User: What surface does this nanobody cover on its target, a coiled coil domain-containing protein from Gammaproteobacteria?

Target sequence: MSKSRDQMVAAIKAQLDETNEMLDDLEKKASKASSDAQAKYEEQIAKLQKQSEEVQTKLTEMAKAGEESWRELLAEAEKMRDAFIHSINYFRSQL

Starting nanobody: QVQLVESGGGLVQPGGSLRLSCAASGIDISLNTVGWYRQAPGKQRELVARSLRYNYTDYADSVKGRFTISRDNDKSTVYLQMNSLKPEDTAVYYCNIRRRHLENPGEPDSWGQGTQVTVSS

In silico complex, binder last:
Amino acid sequence: MSKSRDQMVAAIKAQLDETNEMLDDLEKKASKASSDAQAKYEEQIAKLQKQSEEVQTKLTEMAKAGEESWRELLAEAEKMRDAFIHSINYFRSQL
Amino acid sequence: QVQLVESGGGLVQPGGSLRLSCAASGIDISLNTVGWYRQAPGKQRELVARSLRYNYTDYADSVKGRFTISRDNDKSTVYLQMNSLKPEDTAVYYCNIRRRHLENPGEPDSWGQGTQVTVSS
């Protein structure tokens, strides 16, 4: 049995918020780095910021969706969340 | 309450320049993604430029090298410098602000009312 929309939105939101806290730390470190180090991280951090915004957009769409459309949005939101979490963890492992 | 007011649009010849401004109130723009979107007649609204937190930027391919987004966090103002304008840039331009951490997942972005940019000979 699938969970209600509200439960699934809350679960994805919790994961997004947790992953965004990690991204906030990376953004601060990259913005304060020397010019050589900052250039190295610039493209990667911008990509992660864009992924975060994409997940947030999908979550907002899912939270607003009617009963018949939210399940399709759920599949996309989960896929995008997983990709974002993977990207964050990979970048952190390179530090 | 967040309010966004765009200005600086108008009529300009191809090759010309315009500088758009967006005055924001009710929000600290330094903590947020700010951006410019545009909508031409009969088309969907599309991203033009956004300024991510800590001064990282993102541009649509069609405007790279011609448009520059900037912000003045102290004045709560976002700018779009548009150079080498083309007829294809004709659209209503909208200012946008998004918070990364939503208190309410259904919360929409903040949008301005738009300013018309027309590029014609």
């Amino acid at each position: 049995m699938s969970k209600s929309r509200d439960q699934m939105v809350a679960a994805i939101k919790a994961q997004l918020d947790e992953t965004n806290e990690m991204l906030d730390d990376l953004e601060k470190k990259a913005s304060k780095a020397s010019s050589d180090a900052q250039a190295k991280y610039e493209e990667q951090i911008a990509k992660l910021q864009k992924q975060s915004e994409e997940v947030q957009t999908k979550l907002t769409e899912m939270a607003k969706a009617g009963e018949e459309s939210w399940r399709e949005l759920l599949a996309e939101a989960e896929k995008m969340r997983d990709a974002f979490i993977h990207s964050i963890n990979y970048f952190r492992s390179q530090l | 309450q967040v309010q966004l007011v765009e200005s600086g649009g108008g009529l300009v010849q191809p090759g010309g320049s315009l500088r758009l401004s967006c005055a924001a109130s009710g929000i600290d723009i330094s903590l947020n993604t700010v951006g410019w979107y545009r909508q031409a007649p009969g088309k969907q609204r599309e991203l033009v430029a956004r300024s991510l937190r800590y001064n990282y930027t993102d541009y649509a391919d069609s405007v790279k090298g011609r448009f520059t987004i900037s912000r003045d966090n102290d004045k709560s103002t976002v700018y779009l410098q548009m150079n080498s304008l083309k007829p294809e840039d004709t659209a209503v331009y909208y200012c946008n602000i998004r918070r990364r951490h939503l208190e309410n997942p259904g919360e929409p972005d903040s949008w301005g009312q738009g300013t018309q940019v027309t590029v014609s000979s």

Expert: It covers a helical, largely polar surface. CDR3 reaches from the target's V9 and L59 to its acidic D24 and E27, while CDR2 extends toward the target's I45, Q49 and E53. Both chains are numbered sequentially, without an antibody scheme. All structures and binding effects here are computed, not measured. Each step makes substitutions in the reference, the best binder so far.

User: What does Y56->P + E107->S do to the starting design?

Expert: Predicted binding is much weaker, and no reliable pose emerges. The binder's Y56, in CDR2, lies against the target's E42, I45, A46 and Q49, whereas its E107, in CDR3, only grazes the target's T60. Proline removes a broad ring and constrains the backbone, a plausible cause, though the two substitutions are not separated.

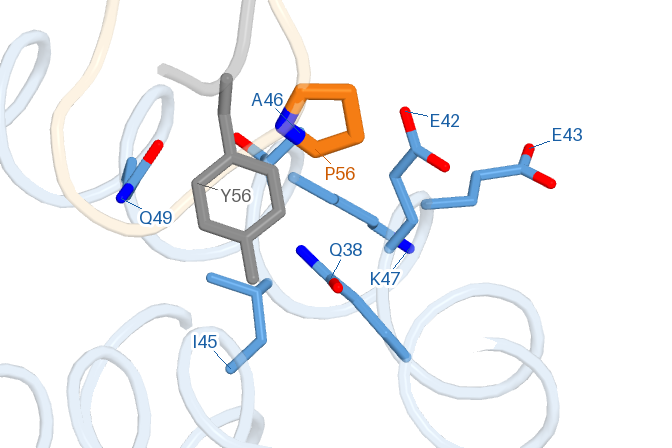
Y56->P laid onto the reference pose near the target's E42, I45, A46 and Q49, with the old side chain gray, the new one orange and target residues blue. Only one of the repeated predictions is pictured each time, with dashes for its possible hydrogen bonds; the text goes by what most predictions agree on, which may be fewer bonds.

User: And R99->I + H101->L, in CDR3?

Expert: Predicted affinity is far lower, with no dependable placement of the binder. Its R99 makes a backbone hydrogen bond to the target's Q56, and its H101 touches the target's N20 and hydrogen-bonds to D24. Leucine cannot make that side-chain bond, and two hydrophobic residues may suit this polar area poorly.

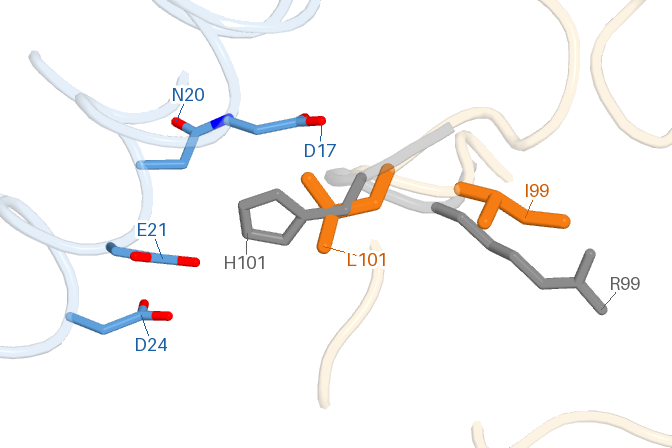
R99->I + H101->L, shown with the target's D17, N20, E21 and D24.

User: How does Y56->S + G106->E fare?

Expert: It underperforms in silico. The binder adopts a different pose, with its S56 hydrogen-bonding to the target's D24, away from the patch that tyrosine covers. In CDR3, G106 skims the target's T60, A63 and K64, but glutamate finds no lasting partner. Serine may be too small to hold CDR2 in place.

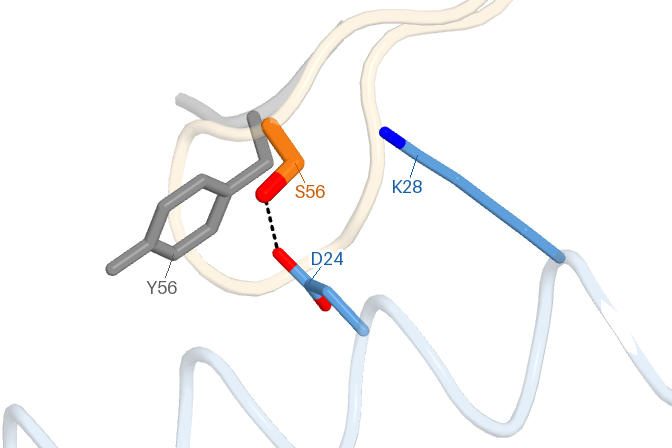
Y56->S near the target's D24 and K28, with the old binder laid onto the new pose.

User: What about L52->I, in CDR2?

Expert: Predicted binding is far weaker, and the pose becomes uncertain. The binder's L52 rests on the target's Q49. Isoleucine is the same size but branches nearer the backbone, and the contacts do not explain so large an effect.

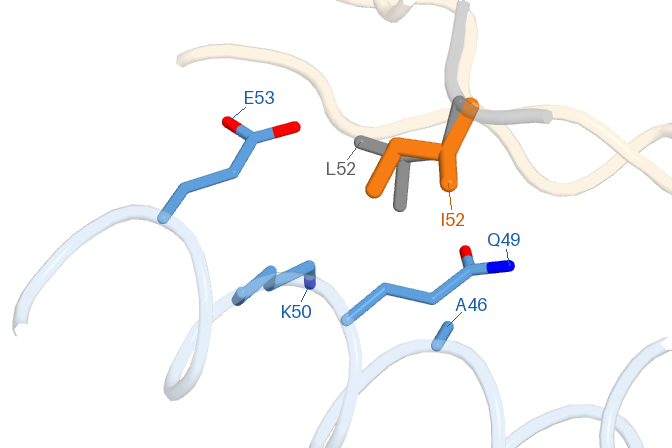
L52->I laid onto the reference pose beside the target's A46, Q49, K50 and E53.

User: What happens with P105->F, in CDR3?

Expert: Predicted affinity is much lower, with no trustworthy pose. The binder's P105 nestles against the target's V9, K13 and L59, and its backbone hydrogen-bonds to T60. Phenylalanine is also hydrophobic, so the trouble is probably its bulk or the loss of proline's hold on the loop shape.

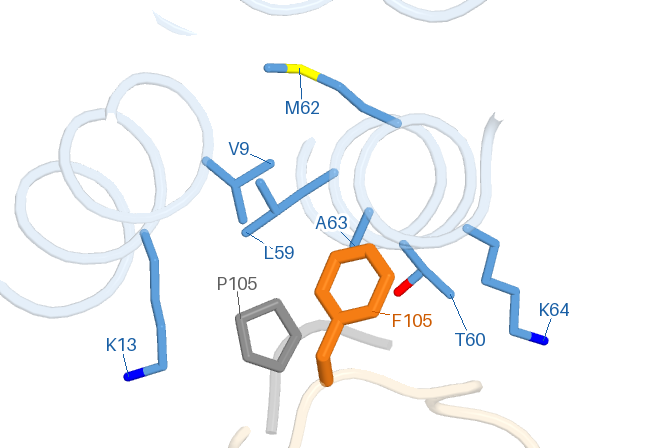
P105->F laid onto the reference pose among the target's V9, K13, L59 and T60.

User: And R98->N, also in CDR3?

Expert: Predicted affinity is higher, and this becomes the reference. Arginine touches the target's Q56 and hydrogen-bonds to its T57 and E53 backbone. Asparagine instead bonds to the target's Q49 and Q56 and rests on E53. The binder's T33, in CDR1, moves from the target's E53 to Q49, and its Y56 and T57 gain hydrogen bonds to the target's S31 and E42, respectively. Removing the bulky arginine may let the loops settle differently.

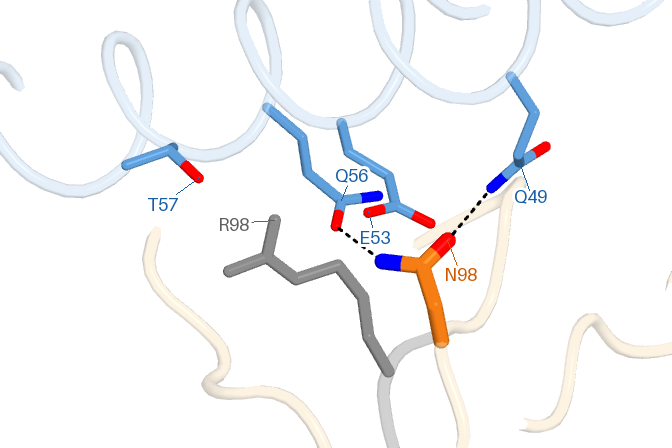
R98->N with the target's Q49, E53, Q56 and T57.

User: With N98 in place, what does L52->V + H101->K give?

Expert: Predicted binding is weaker. The binder's V52 keeps the target's Q49 and adds I45. Its K101, however, only brushes the target's D17 and E21, giving up histidine's packing on N20 and E21 and its bond to D24. That loss is the likelier cause, suggesting that positive charge alone is not enough here.

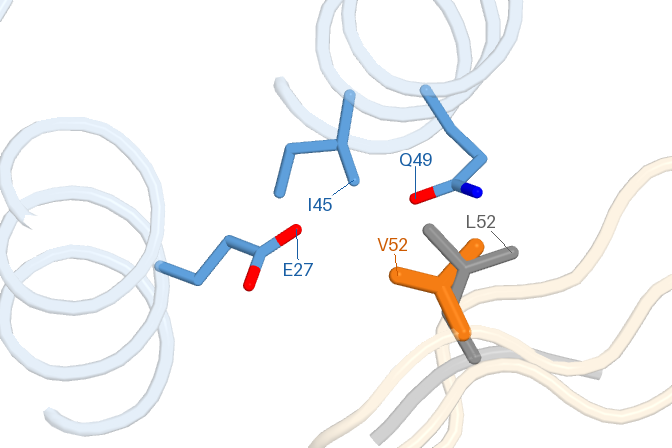
L52->V beside the target's E27, I45 and Q49.

User: How about Y56->F + H101->Y?

Expert: The pair outperforms the reference in silico and replaces it. The binder's F56 loses tyrosine's hydrogen bonds to the target backbone at A30 and S31, but lies against both residues and Q38, as well as E42 and I45. The binder's Y101 spreads over the target's D17, N20, E21 and D24, keeping the D24 bond and adding bonds to the backbone of N20 and E21. Both rings cover more surface, and either could account for the gain.

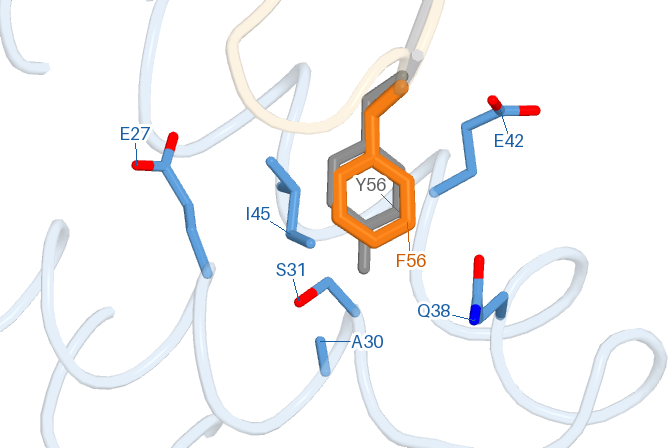
Y56->F with the target's A30, S31, Q38, E42 and I45.

User: What comes of Y101->N + E107->A?

Expert: Predicted affinity is far lower. Neither new residue holds a contact, and the binder's N98 and R99 lose their hydrogen bonds to the target. The binder's E107 has little contact to lose, so the missing tyrosine is the likelier cause: asparagine is polar but lacks its reach and flat surface.

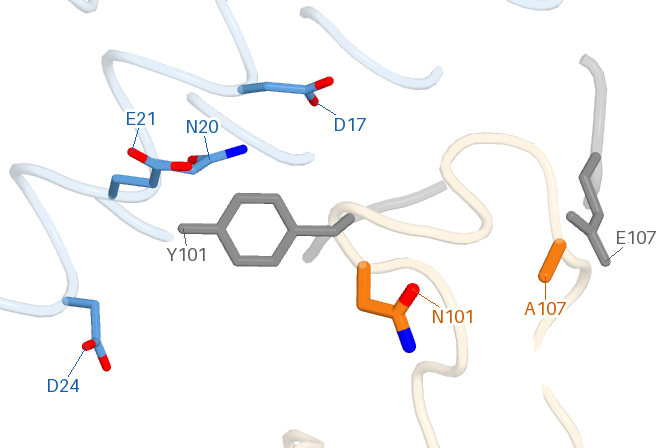
Y101->N + E107->A, shown with the target's D17, N20, E21 and D24.

User: And L52->I + N98->K?

Expert: Predicted binding is about the same, so the reference stays. The binder's I52 adds the target's A46 to leucine's contacts with I45 and Q49. Its K98 still rests on the target's E53 but lacks the bonds to Q49 and Q56, which suggests those bonds are not essential.

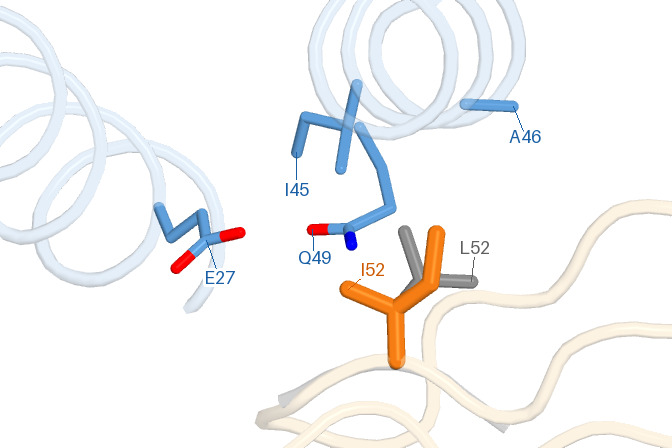
L52->I from this pair, beside the target's E27, I45, A46 and Q49.

User: What does L52->I do alone on this reference?

Expert: Predicted affinity is essentially unchanged, and the substitution is not kept. The added contact with the target's A46 brings no evident gain, and the similar result implies that N98->K is roughly neutral too. Since L52->I fares so poorly in the starting design, its effect appears to depend on the surrounding sequence.

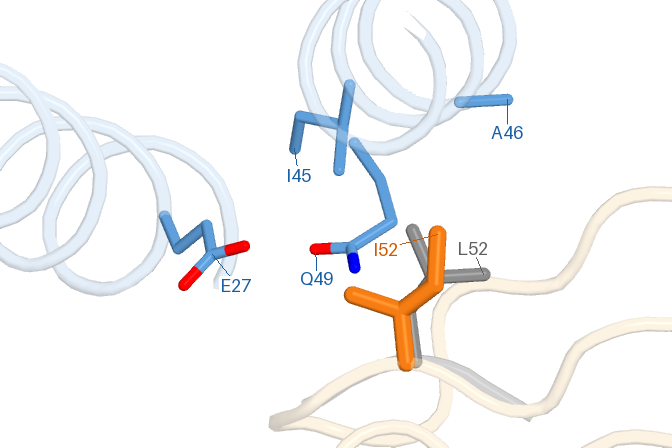
L52->I alone, beside the target's E27, I45, A46 and Q49.

User: What about R100->N + D109->S, in CDR3?

Expert: It underperforms by a wide margin in silico. The binder's R100 forms salt bridges with the target's D24 and E27, lies along N20 and L23, and hydrogen-bonds to Q49. Short, neutral asparagine keeps only a backbone bond to the target's N20. The binder's D109 hardly meets the target's Q56 and serine has no stable contact, so losing arginine probably matters more.

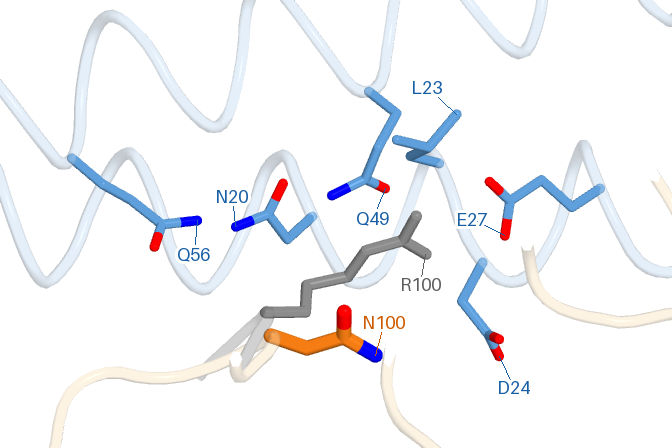
R100->N with the target's N20, L23, D24, E27, Q49 and Q56.

User: How does R99->Q + R100->E turn out?

Expert: Predicted binding is much weaker. The pose shifts, the binder's Q99 loses the backbone bond to the target's Q56, and its E100 touches only that glutamine. The target's D24 and E27 would be expected to repel a glutamate placed where arginine sits.

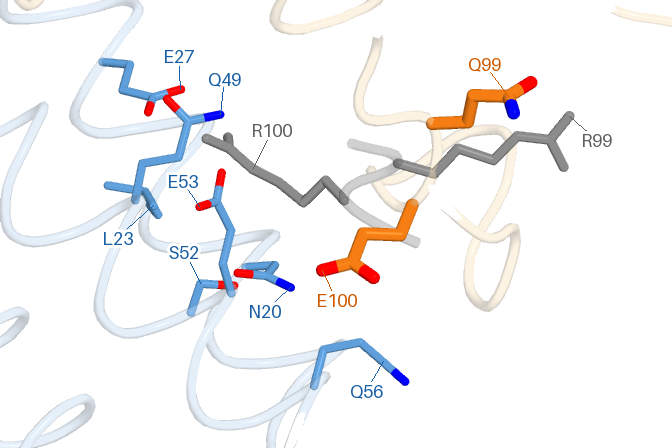
R99->Q + R100->E, shown with the target's N20, L23, E27, Q49 and Q56.

User: And R100->E + D109->E?

Expert: Predicted affinity is again far lower, this time without a credible pose. The change at the binder's position 109 preserves charge at a marginal contact, so suspicion falls on the charge reversal at 100.

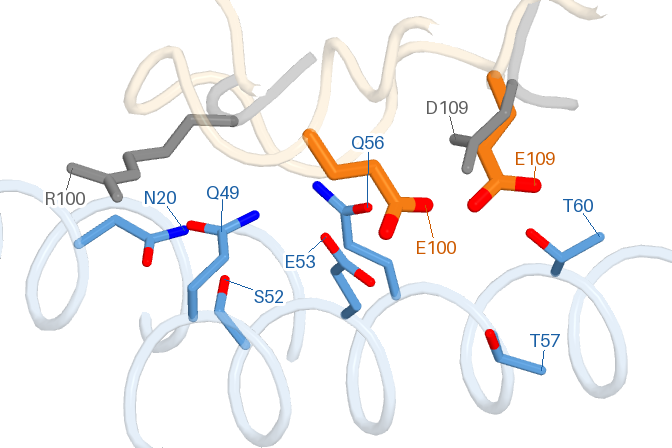
R100->E + D109->E laid onto the reference pose near the target's N20, Q49, E53 and Q56.

User: What is the effect of R50->K + R100->N?

Expert: The variant greatly underperforms in silico. In CDR2, R50 forms a salt bridge with the target's E53, which the shorter lysine scarcely reaches. The pose shifts, and the binder's N100 has no persistent contact. With two charged anchors gone at once, the share of each is unclear.

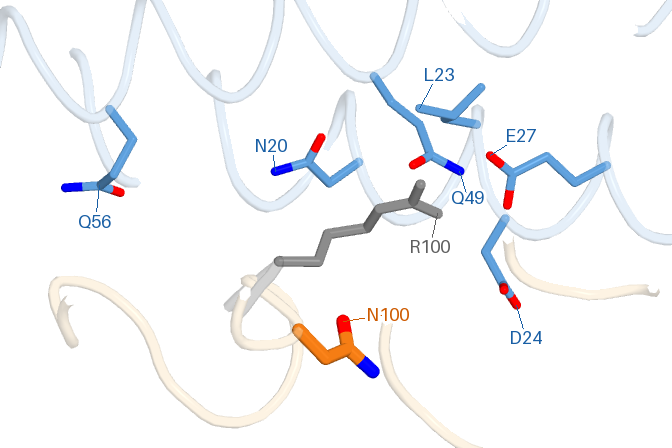
R100->N from this pair, with the target's N20, L23, D24, E27 and Q49.

User: What about Y101->G + L102->Q?

Expert: Predicted binding is far weaker. Glycine only skims the target's K13, D17 and N20, with no side chain to replace tyrosine. The binder's L102 touches the target's Q56 and makes a backbone bond to K13, and glutamine keeps neither. Its R99 and R100 also lose backbone bonds, suggesting that this stretch of CDR3 loosens.

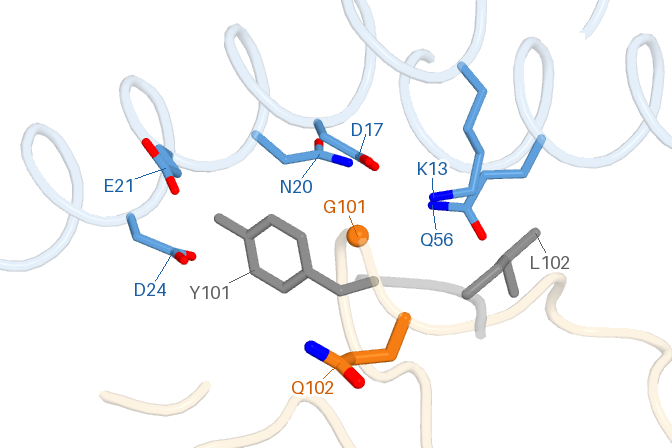
Y101->G + L102->Q with the target's K13, D17, N20, E21, D24 and Q56.

User: And L52->I + R99->K?

Expert: Predicted affinity is higher, making this the new reference. The binder's I52 again adds the target's A46. Its K99 keeps the backbone bond to the target's Q56, while its R100 loses one to that residue. Because L52->I alone is neutral on the same reference, the gain seems to come from lysine or the combination, but the contacts do not show why.

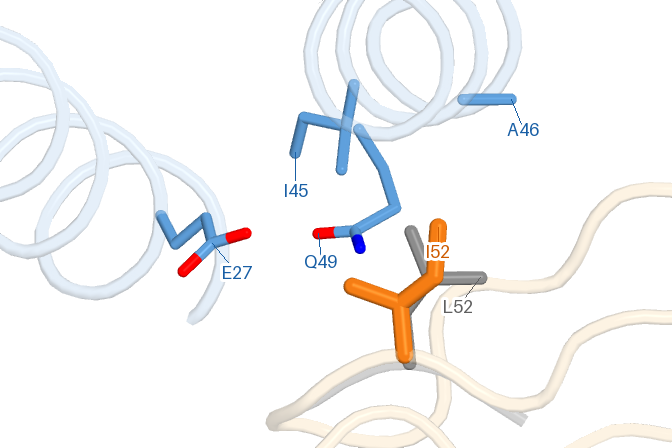
L52->I, made together with R99->K, beside the target's E27, I45, A46 and Q49.

User: Which design is best overall?

Expert: The one carrying L52->I + Y56->F + R98->N + R99->K + H101->Y. Its predicted binding is much stronger than the starting design's, and its interface is modelled with confidence.

Final sequence: QVQLVESGGGLVQPGGSLRLSCAASGIDISLNTVGWYRQAPGKQRELVARSIRYNFTDYADSVKGRFTISRDNDKSTVYLQMNSLKPEDTAVYYCNINKRYLENPGEPDSWGQGTQVTVSS

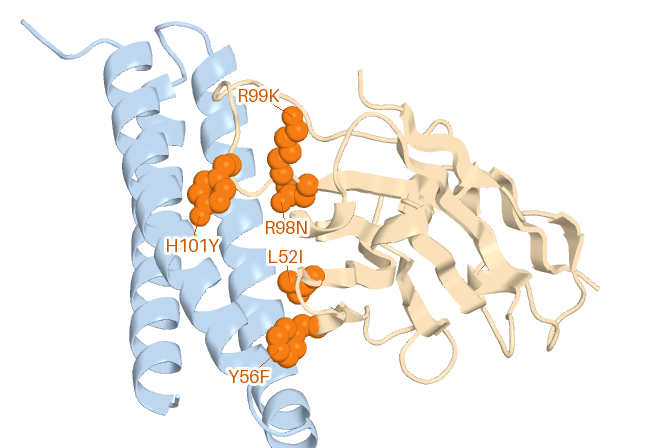
The whole final complex, with the target pale blue, the binder pale orange and side chains that differ from the start as orange spheres.

User: So what does this target want from a binder?

Expert: In CDR3, the predictions favor arginine at 100 against the target's D24 and E27, tyrosine at 101 across the target's D17 to D24, and L102 and P105 near the target's K13. They favor asparagine over arginine at the binder's 98, where lysine also seems tolerated, and lysine at 99 alongside I52. In CDR2, they favor an aromatic ring at 56 over the target's E42 and I45, leucine or isoleucine at 52 depending on context, and keeping R50 opposite the target's E53.

They disfavor phenylalanine at the binder's 105, an acidic or short neutral residue at 100, and losing the ring at 56 or 101. Apart from position 105, those warnings rest on paired substitutions, so they are inferences about each position.